The target is 8-oxo-dGTP pyrophosphatase MutT (NUDIX family) from Actinomycetes.

Target sequence: MGSCAHGAAGPAGERLLGRQEFLATLPRRRLAAGALVRDEQGRFCLVEPTYKPRWILPGGTVETGESPREACAREIVEELGVALPVGRLLVLDPVAPDPPVDPHGALILAYDGGVWDGATIARFRLPGDELRSFRFVDVDEATGLLDAVNHRRVVAALDALRTGTVAELG

Starting minibinder: SKEFLANLSDEEIEILIETAKEALANDISKEAKRKVIFILMEAYAAYKKRKGNKKKIKKLRKLIKKVLYN

Co-folded model of the target and the binder:
């Protein structure tokens, strides 16, 4: 099985692809995972990034070799400074491609981040170069902090908690 | 363009990155945001070509991923 280079064959000659080359031709989409971390009053945690004008759920991109749940747990440690168990999936939210800067889009997952007391929340430590602050808010307070996409996602996550379901947005 | 960033020193690229971060922290138009993100991606590509910038590449990759996390 020799290399069938492009210049060696016209329409009849196809370049043979190895497994890795074939898989590289398949569509790709970035995964990300966030957590709905709540206090005992039922408010949820938003973080204030230094690199965005709006607040967001704690979370981030899934790395090679991680499951989305593992990424969620890692991001909680990185962003809040504590290890919190990651509960069930609440939301699947496809984000459409936006070429040229986001040619593949994303699938954003949101997980139940649990309910935590004041002692646990008092241990939160943010990476100050990335996050300015955090706040536990209700939906009304969140309206002024979130962009529309994240507001819809959070509302869906809260509904999924209440109903015992998983929200598939899109 | 790629040619433009290829002619900048590492220090000049760092100034550009910091300027981009400042712009992204404000409510800018969607079109402006796309241009700023494109500049960050061009900076990443420039650092990848220069070898010996592993720490800067890692840091910039993390920033771009965080900016794209919506």
């Amino acid at each position: 099985m020799g290399s069938c280079a492009h210049g060696a064959a016209g329409p009849a000659g196809e370049r043979l692809l190895g497994r890795q080359e074939f898989l590289a031709t398949l569509p790709r989409r970035r995964l990300a995972a966030g957590a709905l971390v709540r206090d005992e009053q039922g408010r949820f945690c938003l973080v204030e990034p230094t690199y965005k004008p709006r607040w967001i759920l704690p979370g981030g991109t899934v790395e090679t070799g991680e499951s989305p749940r593992e990424a969620c747990a890692r991001e909680i440690v990185e962003e809040l400074g504590v290890a919190l168990p990651v509960g069930r999936l609440l939301v699947l939210d496809p984000v459409a491609p936006d070429p040229p800067v986001d040619p593949h889009g994303a699938l954003i997952l949101a997980y139940d981040g649990g309910v935590w007391d004041g002692a646990t929340i008092a241990r939160f430590r943010l990476p100050g170069d990335e996050l300015r602050s955090f706040r536990f808010v209700d939906v009304d307070e969140a309206t002024g902090l979130l962009d529309a996409v994240n507001h819809r996602r959070v509302v869906a996550a809260l509904d999924a908690l209440r109903t015992g379901t998983v929200a598939e947005l899109g | 363009s790629k040619e433009f960033l290829a002619n900048l020193s590492d220090e000049e690229i760092e100034i550009l990155i910091e300027t981009a971060k400042e712009a992204l922290a404000n409510d800018i138009s969607k079109e402006a945001k796309r241009k700023v993100i494109f500049i960050l991606m061009e900076a990443y590509a420039a650092y990848k070509k220069r070898k010996g910038n592993k720490k800067k590449i890692k840091k910039l990759r993390k920033l771009i991923k965080k900016v794209l996390y919506n």

All structures and binding outcomes here are computed predictions, with no measurements behind them.

## Design 1: positions 37, 41, 68 and 70

The binder's mutations are I to A at position 37, M to N at 41, L to F at 68 and N to Y at 70. I37 and M41 rest against target V101, L68's backbone hydrogen-bonds to target R30, and N70 hydrogen-bonds to target N150 and R153.

Predicted binding is greatly reduced, so the starting sequence remains the baseline, the design to beat. No reliable bound arrangement emerges. Smaller side chains may loosen the packing, or larger ones may crowd the binder's tail.

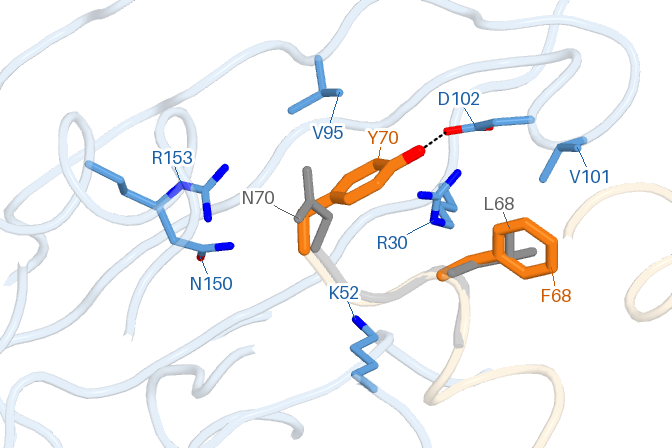
L to F at 68 and N to Y at 70 near target R30, N150 and R153, with old side chains gray, new ones orange and target residues blue. These views use one predicted model apiece and draw its polar contacts as dashes; only those that persist from model to model count as bonds in the text.

## Design 2: position 66

The mutation is K to V at position 66, in helix 4. The lysine lies against target Y51 and forms salt bridges with target E75 and E79.

The modelled interaction gets weaker, and K66 stays. The variant's placement is uncertain, but a short, neutral valine cannot pair with glutamates, which is the likely cost.

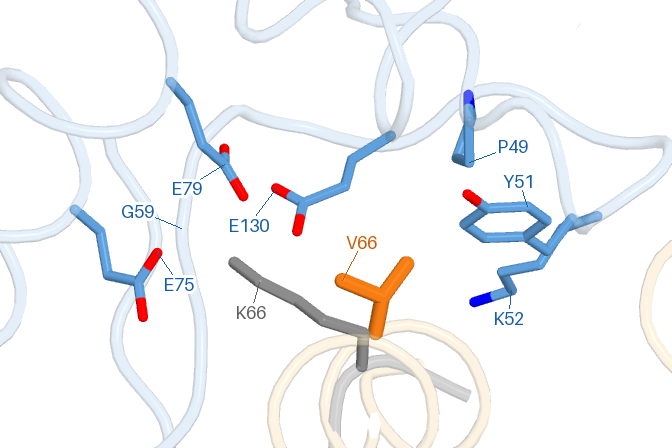
K to V at 66, with target Y51, E75 and E79.

## Design 3: positions 38, 61, 62 and 68

This design combines F to H at position 38, R to M at 61, K to L at 62 and L to V at 68. F38 grazes target V101, R61 and K62 pair with target E63 and E130 respectively, and L68 bonds through its backbone to target R30.

The set is expected to hurt badly and is dropped. The complex is too uncertain to read, though removing two positive charges that face acidic residues is a plausible cause.

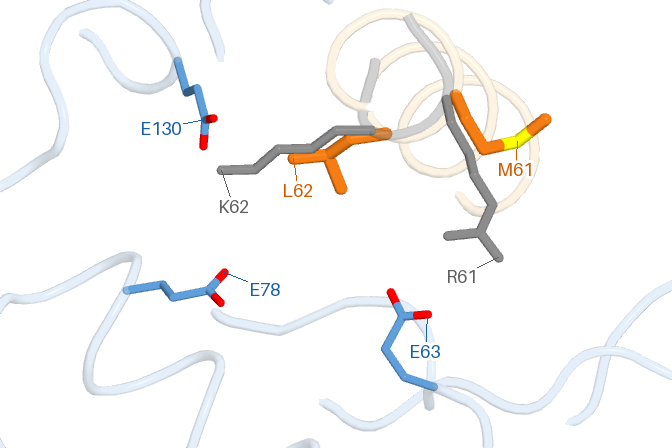
R to M at 61 and K to L at 62, overlaid on the baseline pose near target E63, E78 and E130.

## Design 4: positions 27, 67, 69 and 70

Here the mutations are D to V at position 27, V to L at 67, Y to K at 69 and N to Q at 70. D27 pairs with target R54, V67 touches target Y51, and N70 bonds to target N150 and R153. Y69 nestles among target A32, I56, G59 and G60.

Predicted binding is sharply reduced, and the baseline stands. With no dependable structure, the main suspects are the lost salt bridge and a charge placed in the tyrosine's largely nonpolar site.

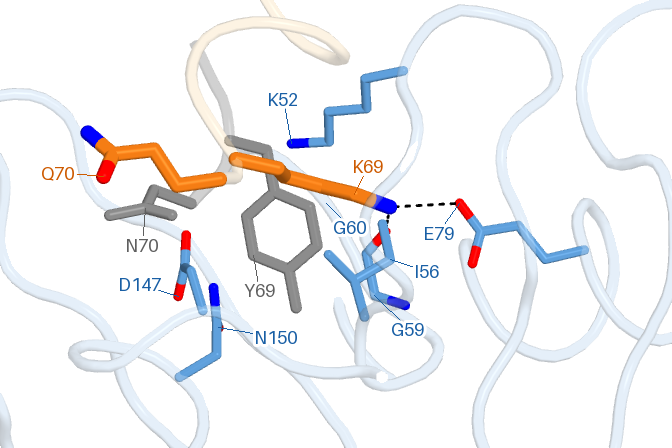
Y to K at 69 and N to Q at 70, with target I56, G59, G60 and N150.

## Design 5: positions 27 and 38

D to E at position 27 accompanies F to L at 38. From a loop, D27 contacts target P53 and R54, while F38 in helix 3 only brushes target V101.

Predicted binding is improved, making this the baseline. E27 keeps both contacts and L38 settles against target P100 and V101, although binder Y69 loses a hydrogen bond to the backbone of target L57. Leucine may fit that nonpolar loop better, or glutamate may reach the arginine more comfortably; neither is tested alone.

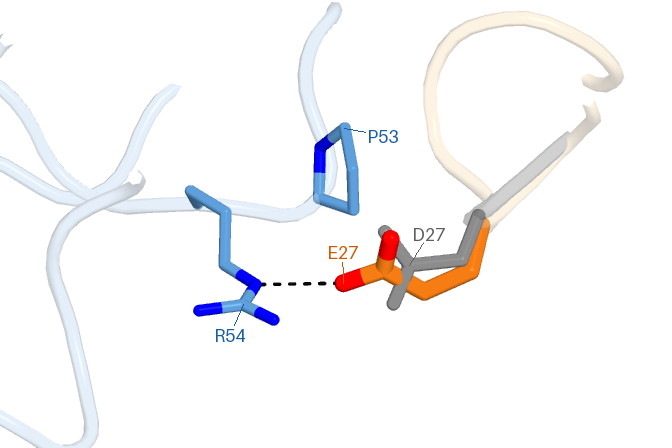
D to E at 27, beside target P53 and R54.

## Design 6: positions 25, 34, 41 and 65

The mutations are A to G at position 25, R to K at 34, M to Q at 41 and K to Q at 65. A25 skims the target's T50–P53 loop, R34 pairs with target D98, and both R34 and M41 touch target V101. K65 lies on target T61 and pairs with target E63.

The modelled interaction gets stronger, and all four carry forward. G25 still skims the loop, and K34 retains arginine's contacts. Q41 hydrogen-bonds to the backbone of target V101, Q65 to target E63, and the unchanged binder K21 to the backbone of target D129. These new bonds may contribute, but credit belongs to the group.

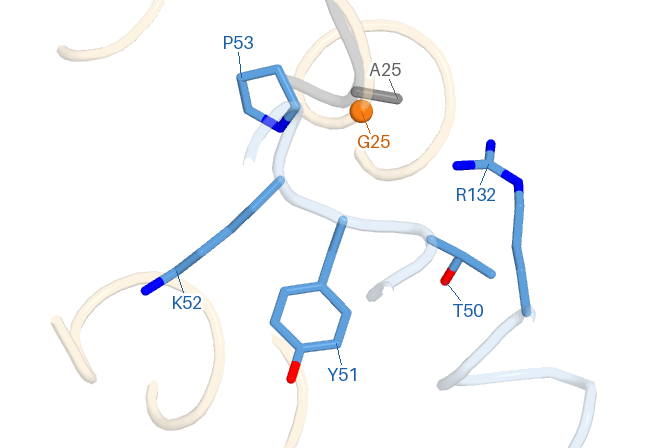
A to G at 25, alongside target T50, Y51, K52 and P53.

## Design 7: positions 25 and 41

This design makes G to Y at position 25 and Q to Y at 41. G25 lightly touches the target's T50–P53 loop, and Q41 bonds to target V101.

Predicted binding is much reduced, so neither is kept. Y41 preserves the hydrogen bond, while Y25 presses on target Y51, K52, P53 and R132. Binder V67, however, loses contact with target Y51. A ring at 25 may disturb the neighboring fit, so extra contacts need not help.

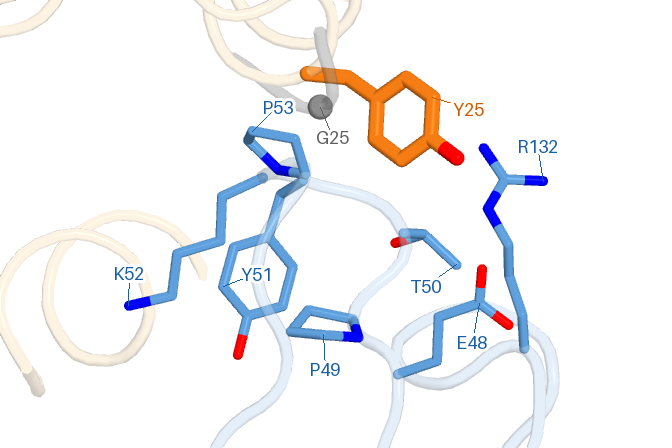
G to Y at 25, with target Y51, K52, P53 and R132.

## Design 8: position 43

A to S at position 43 alters a helix 3 residue with no consistent target contact.

Predicted binding is essentially unchanged, and the baseline keeps alanine. Serine also finds no lasting partner on the target, which probably explains why its hydroxyl matters so little.

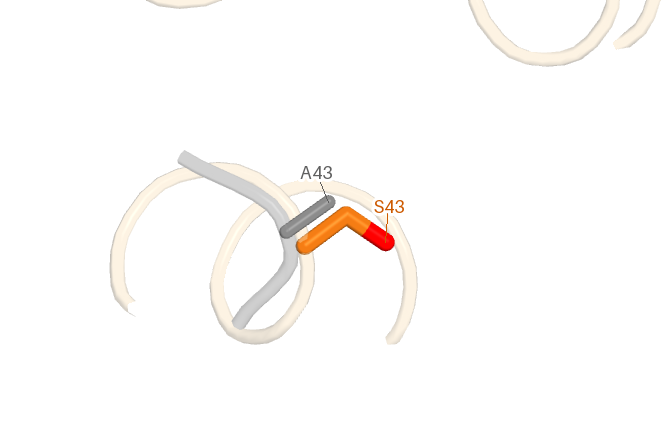
A to S at 43, with no target residue near enough to show.

## Design 9: position 21

The mutation is K to Q at position 21, in helix 2, where lysine hydrogen-bonds to the backbone of target D129.

This is expected to hurt, and K21 remains. Q21 bonds to target T50 instead. Lysine's length and charge may better suit the acidic loop holding target D129 and E130.

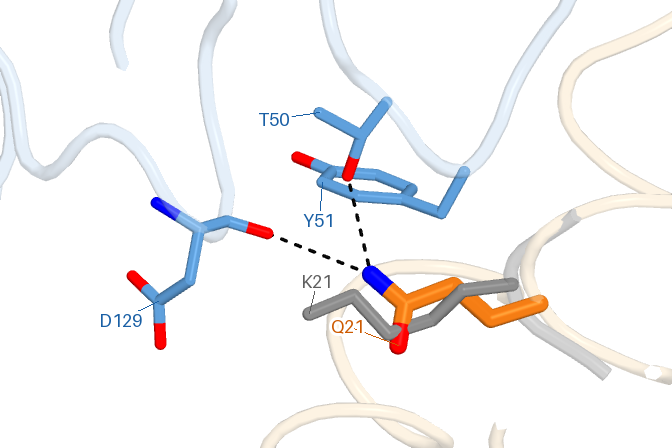
K to Q at 21, near target T50, Y51 and D129.

## Design 10: positions 38 and 66

L to I at position 38 comes with K to E at 66. L38 covers target P100 and V101, and K66 bridges target E75 and E79.

The modelled interaction gets far weaker, and both are discarded. E66 sits near the same glutamates, I38 misses target P100, and binder Q65 loses its bond to target E63. Charge repulsion is probably the larger problem, consistent with the cost of removing lysine in design 2.

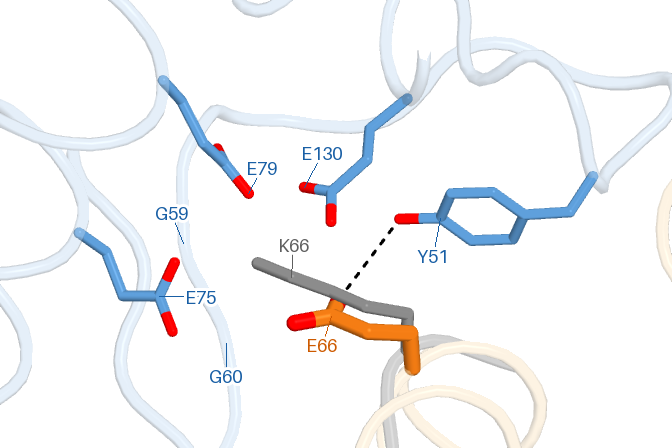
K to E at 66, with target Y51, E75 and E79.

## Design 11: position 62

K to R at position 62 replaces a helix 4 lysine that forms a salt bridge with target E130.

The mutation is expected to help and joins the baseline. R62 keeps that partner and also reaches target E75, E78 and E79. Arginine's broad guanidinium group can engage several carboxylates, which apparently outweighs approaching the positive target R74.

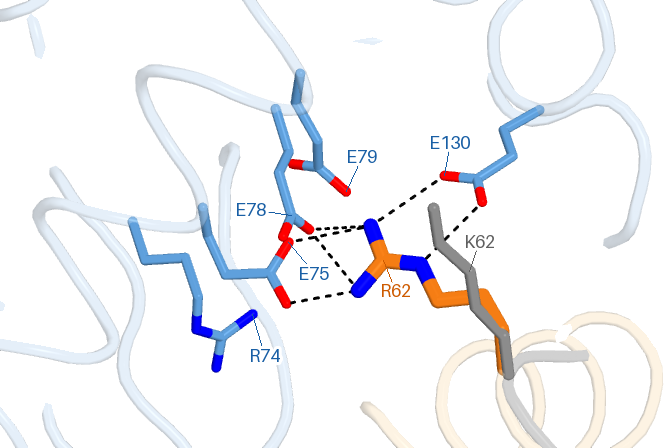
K to R at 62, among target R74, E75, E78, E79 and E130.

## Design 12: position 66

The mutation is K to L at position 66. The lysine touches target Y51, hydrogen-bonds to the backbone of target G59 and pairs with target E75 and E79.

Predicted binding is greatly reduced, so lysine stays. L66 rests on target Y51 and E130 but makes none of those polar interactions. Alongside the valine and glutamate variants, this suggests that packing cannot replace the charged tip.

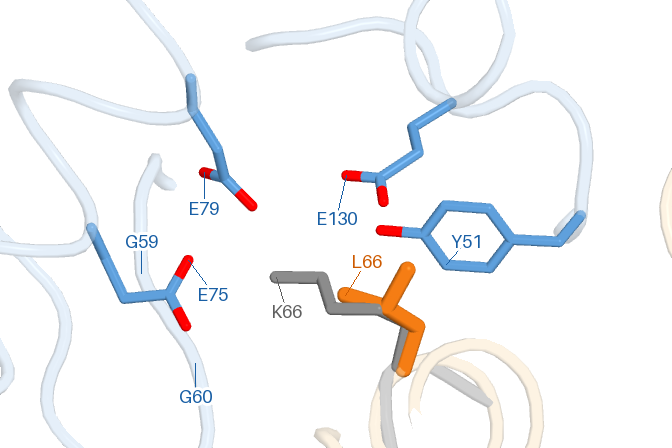
K to L at 66, with target Y51, G59, E75, E79 and E130.

## Design 13: positions 21, 24, 27 and 62

This design carries K to F at position 21, L to H at 24, E to R at 27 and R to T at 62. K21 bonds to target D129, L24 leans on target Y51, E27 pairs with target R54, and R62 engages the target's glutamate cluster.

The modelled interaction becomes much weaker, leaving the baseline in place. The binder cannot be positioned reliably. Losing the charge at 62 and facing target R54 with another arginine are both plausible causes.

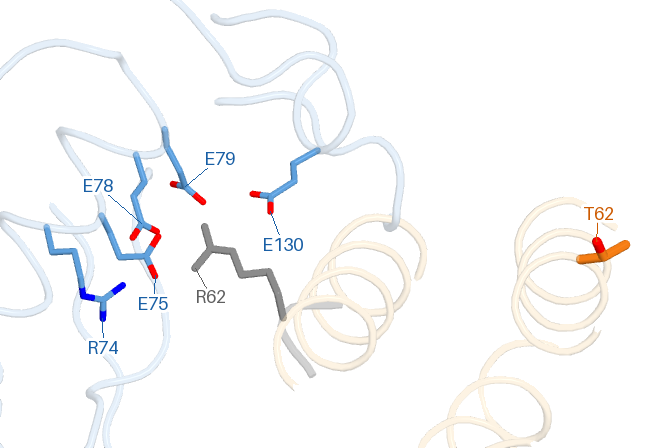
R to T at 62, overlaid on the baseline pose near target E75, E78, E79 and E130.

## Design 14: position 70

N to Q at position 70 lengthens the terminal residue, whose backbone hydrogen-bonds to target R153.

Predicted binding stays about the same, and N70 is retained. Q70 keeps the bond and adds contact with target V95. A bond made through the backbone probably tolerates a similar side chain.

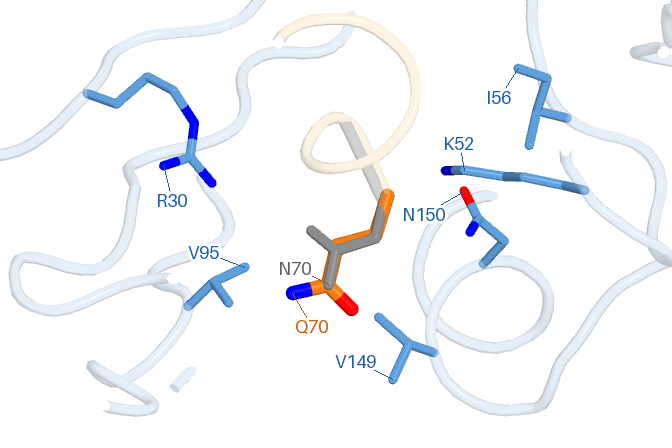
N to Q at 70, near target V95, V149 and N150.

## Design 15: positions 38, 41, 61 and 68

The mutations are L to M at position 38, Q to E at 41, R to E at 61 and L to F at 68. L38 and Q41 meet the target's V101 loop, R61 pairs with target E63, and L68 bonds to target R30.

Together they are expected to hurt, and none is adopted. F68 adds packing against target R30, V101 and D102, but M38, E41 and E61 have no stable target partners. Binder K30 and K33 take over from K34 and I37 at the V101 loop. The ring's gains may not repay this rearrangement and the lost salt bridge at 61.

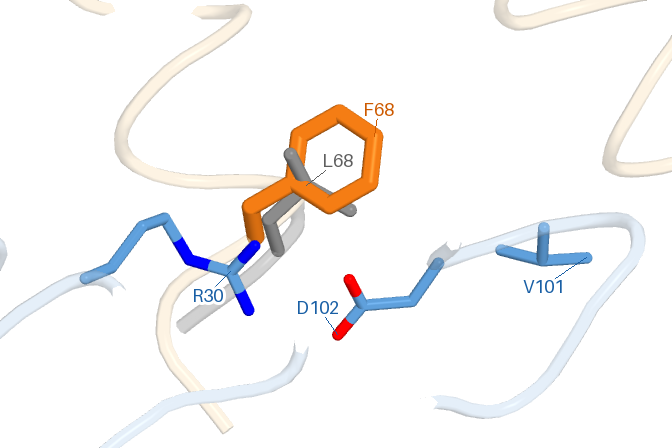
L to F at 68, beside target R30, V101 and D102.

## Design 16: positions 24, 34, 62 and 69

This design combines L to F at position 24, K to R at 34, R to N at 62 and Y to L at 69. L24 touches target Y51, K34 pairs with target D98, and R62 meets the glutamate cluster. Y69 sits among target A32, I56, G59 and G60, again bonded to target L57.

Predicted binding is reduced, and the baseline holds. F24 and R34 retain their partners, but N62 merely grazes target E63 and L69 packs only against target A32. Binder L63 and Q65 also lose contacts. The missing salt bridges and emptier tyrosine site probably both contribute.

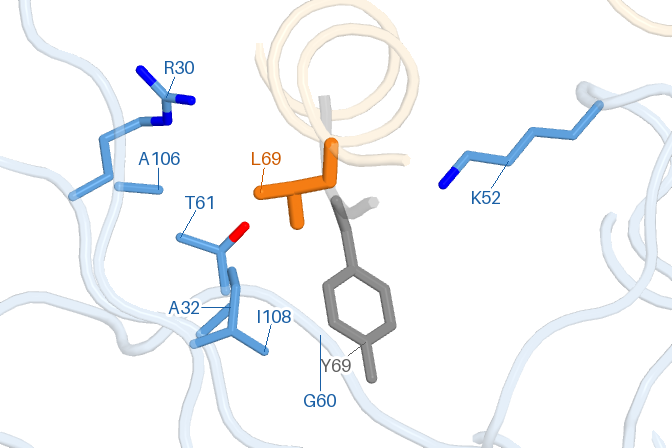
Y to L at 69, with target A32, K52 and G60.

## What the predictions favor

Design 11 is the best overall, with predicted binding greatly improved over the start and a confidently modelled interface. It carries the mutations of designs 5, 6 and 11.

Final sequence: SKEFLANLSDEEIEILIETAKEALGNEISKEAKKKVILILQEAYAAYKKRKGNKKKIKKLRRLIQKVLYN

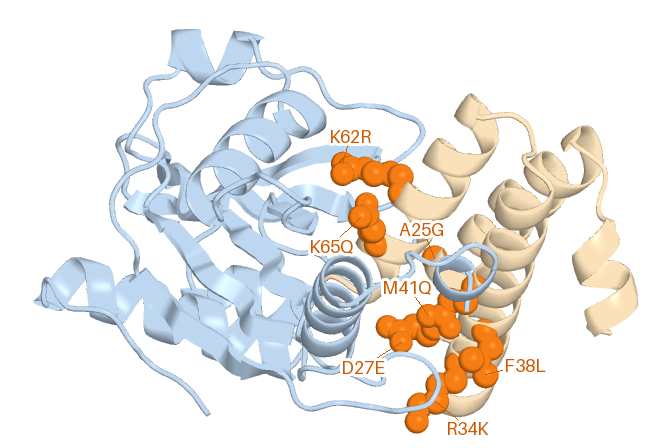
The final complex, with the target pale blue, the binder pale orange and side chains that differ from the start as orange spheres.

Above all, the predictions favor positive charge on helix 4 facing target E75, E78, E79 and E130. Single mutations support arginine at binder position 62 and lysine at 66, as well as lysine at 21 in helix 2, reaching target D129.

The other preferences rest on contacts and grouped mutations. They point to tyrosine at 69 against target A32, I56, G59 and G60, nonpolar residues at 24, 63 and 67 around target Y51, and aliphatic ones at 37 and 38 on the target's V101 loop. Around these, binder E27, K34 and R61 complement target R54, D98 and E63, while glutamines at 41 and 65 supply hydrogen bonds. Binder positions 43 and 70 tolerate the conservative swaps tried.

The predictions argue against nonpolar or acidic residues at binder position 66 and, less directly, against removing positive charge at 61 or 62, replacing the ring at 69, or adding bulk at 25.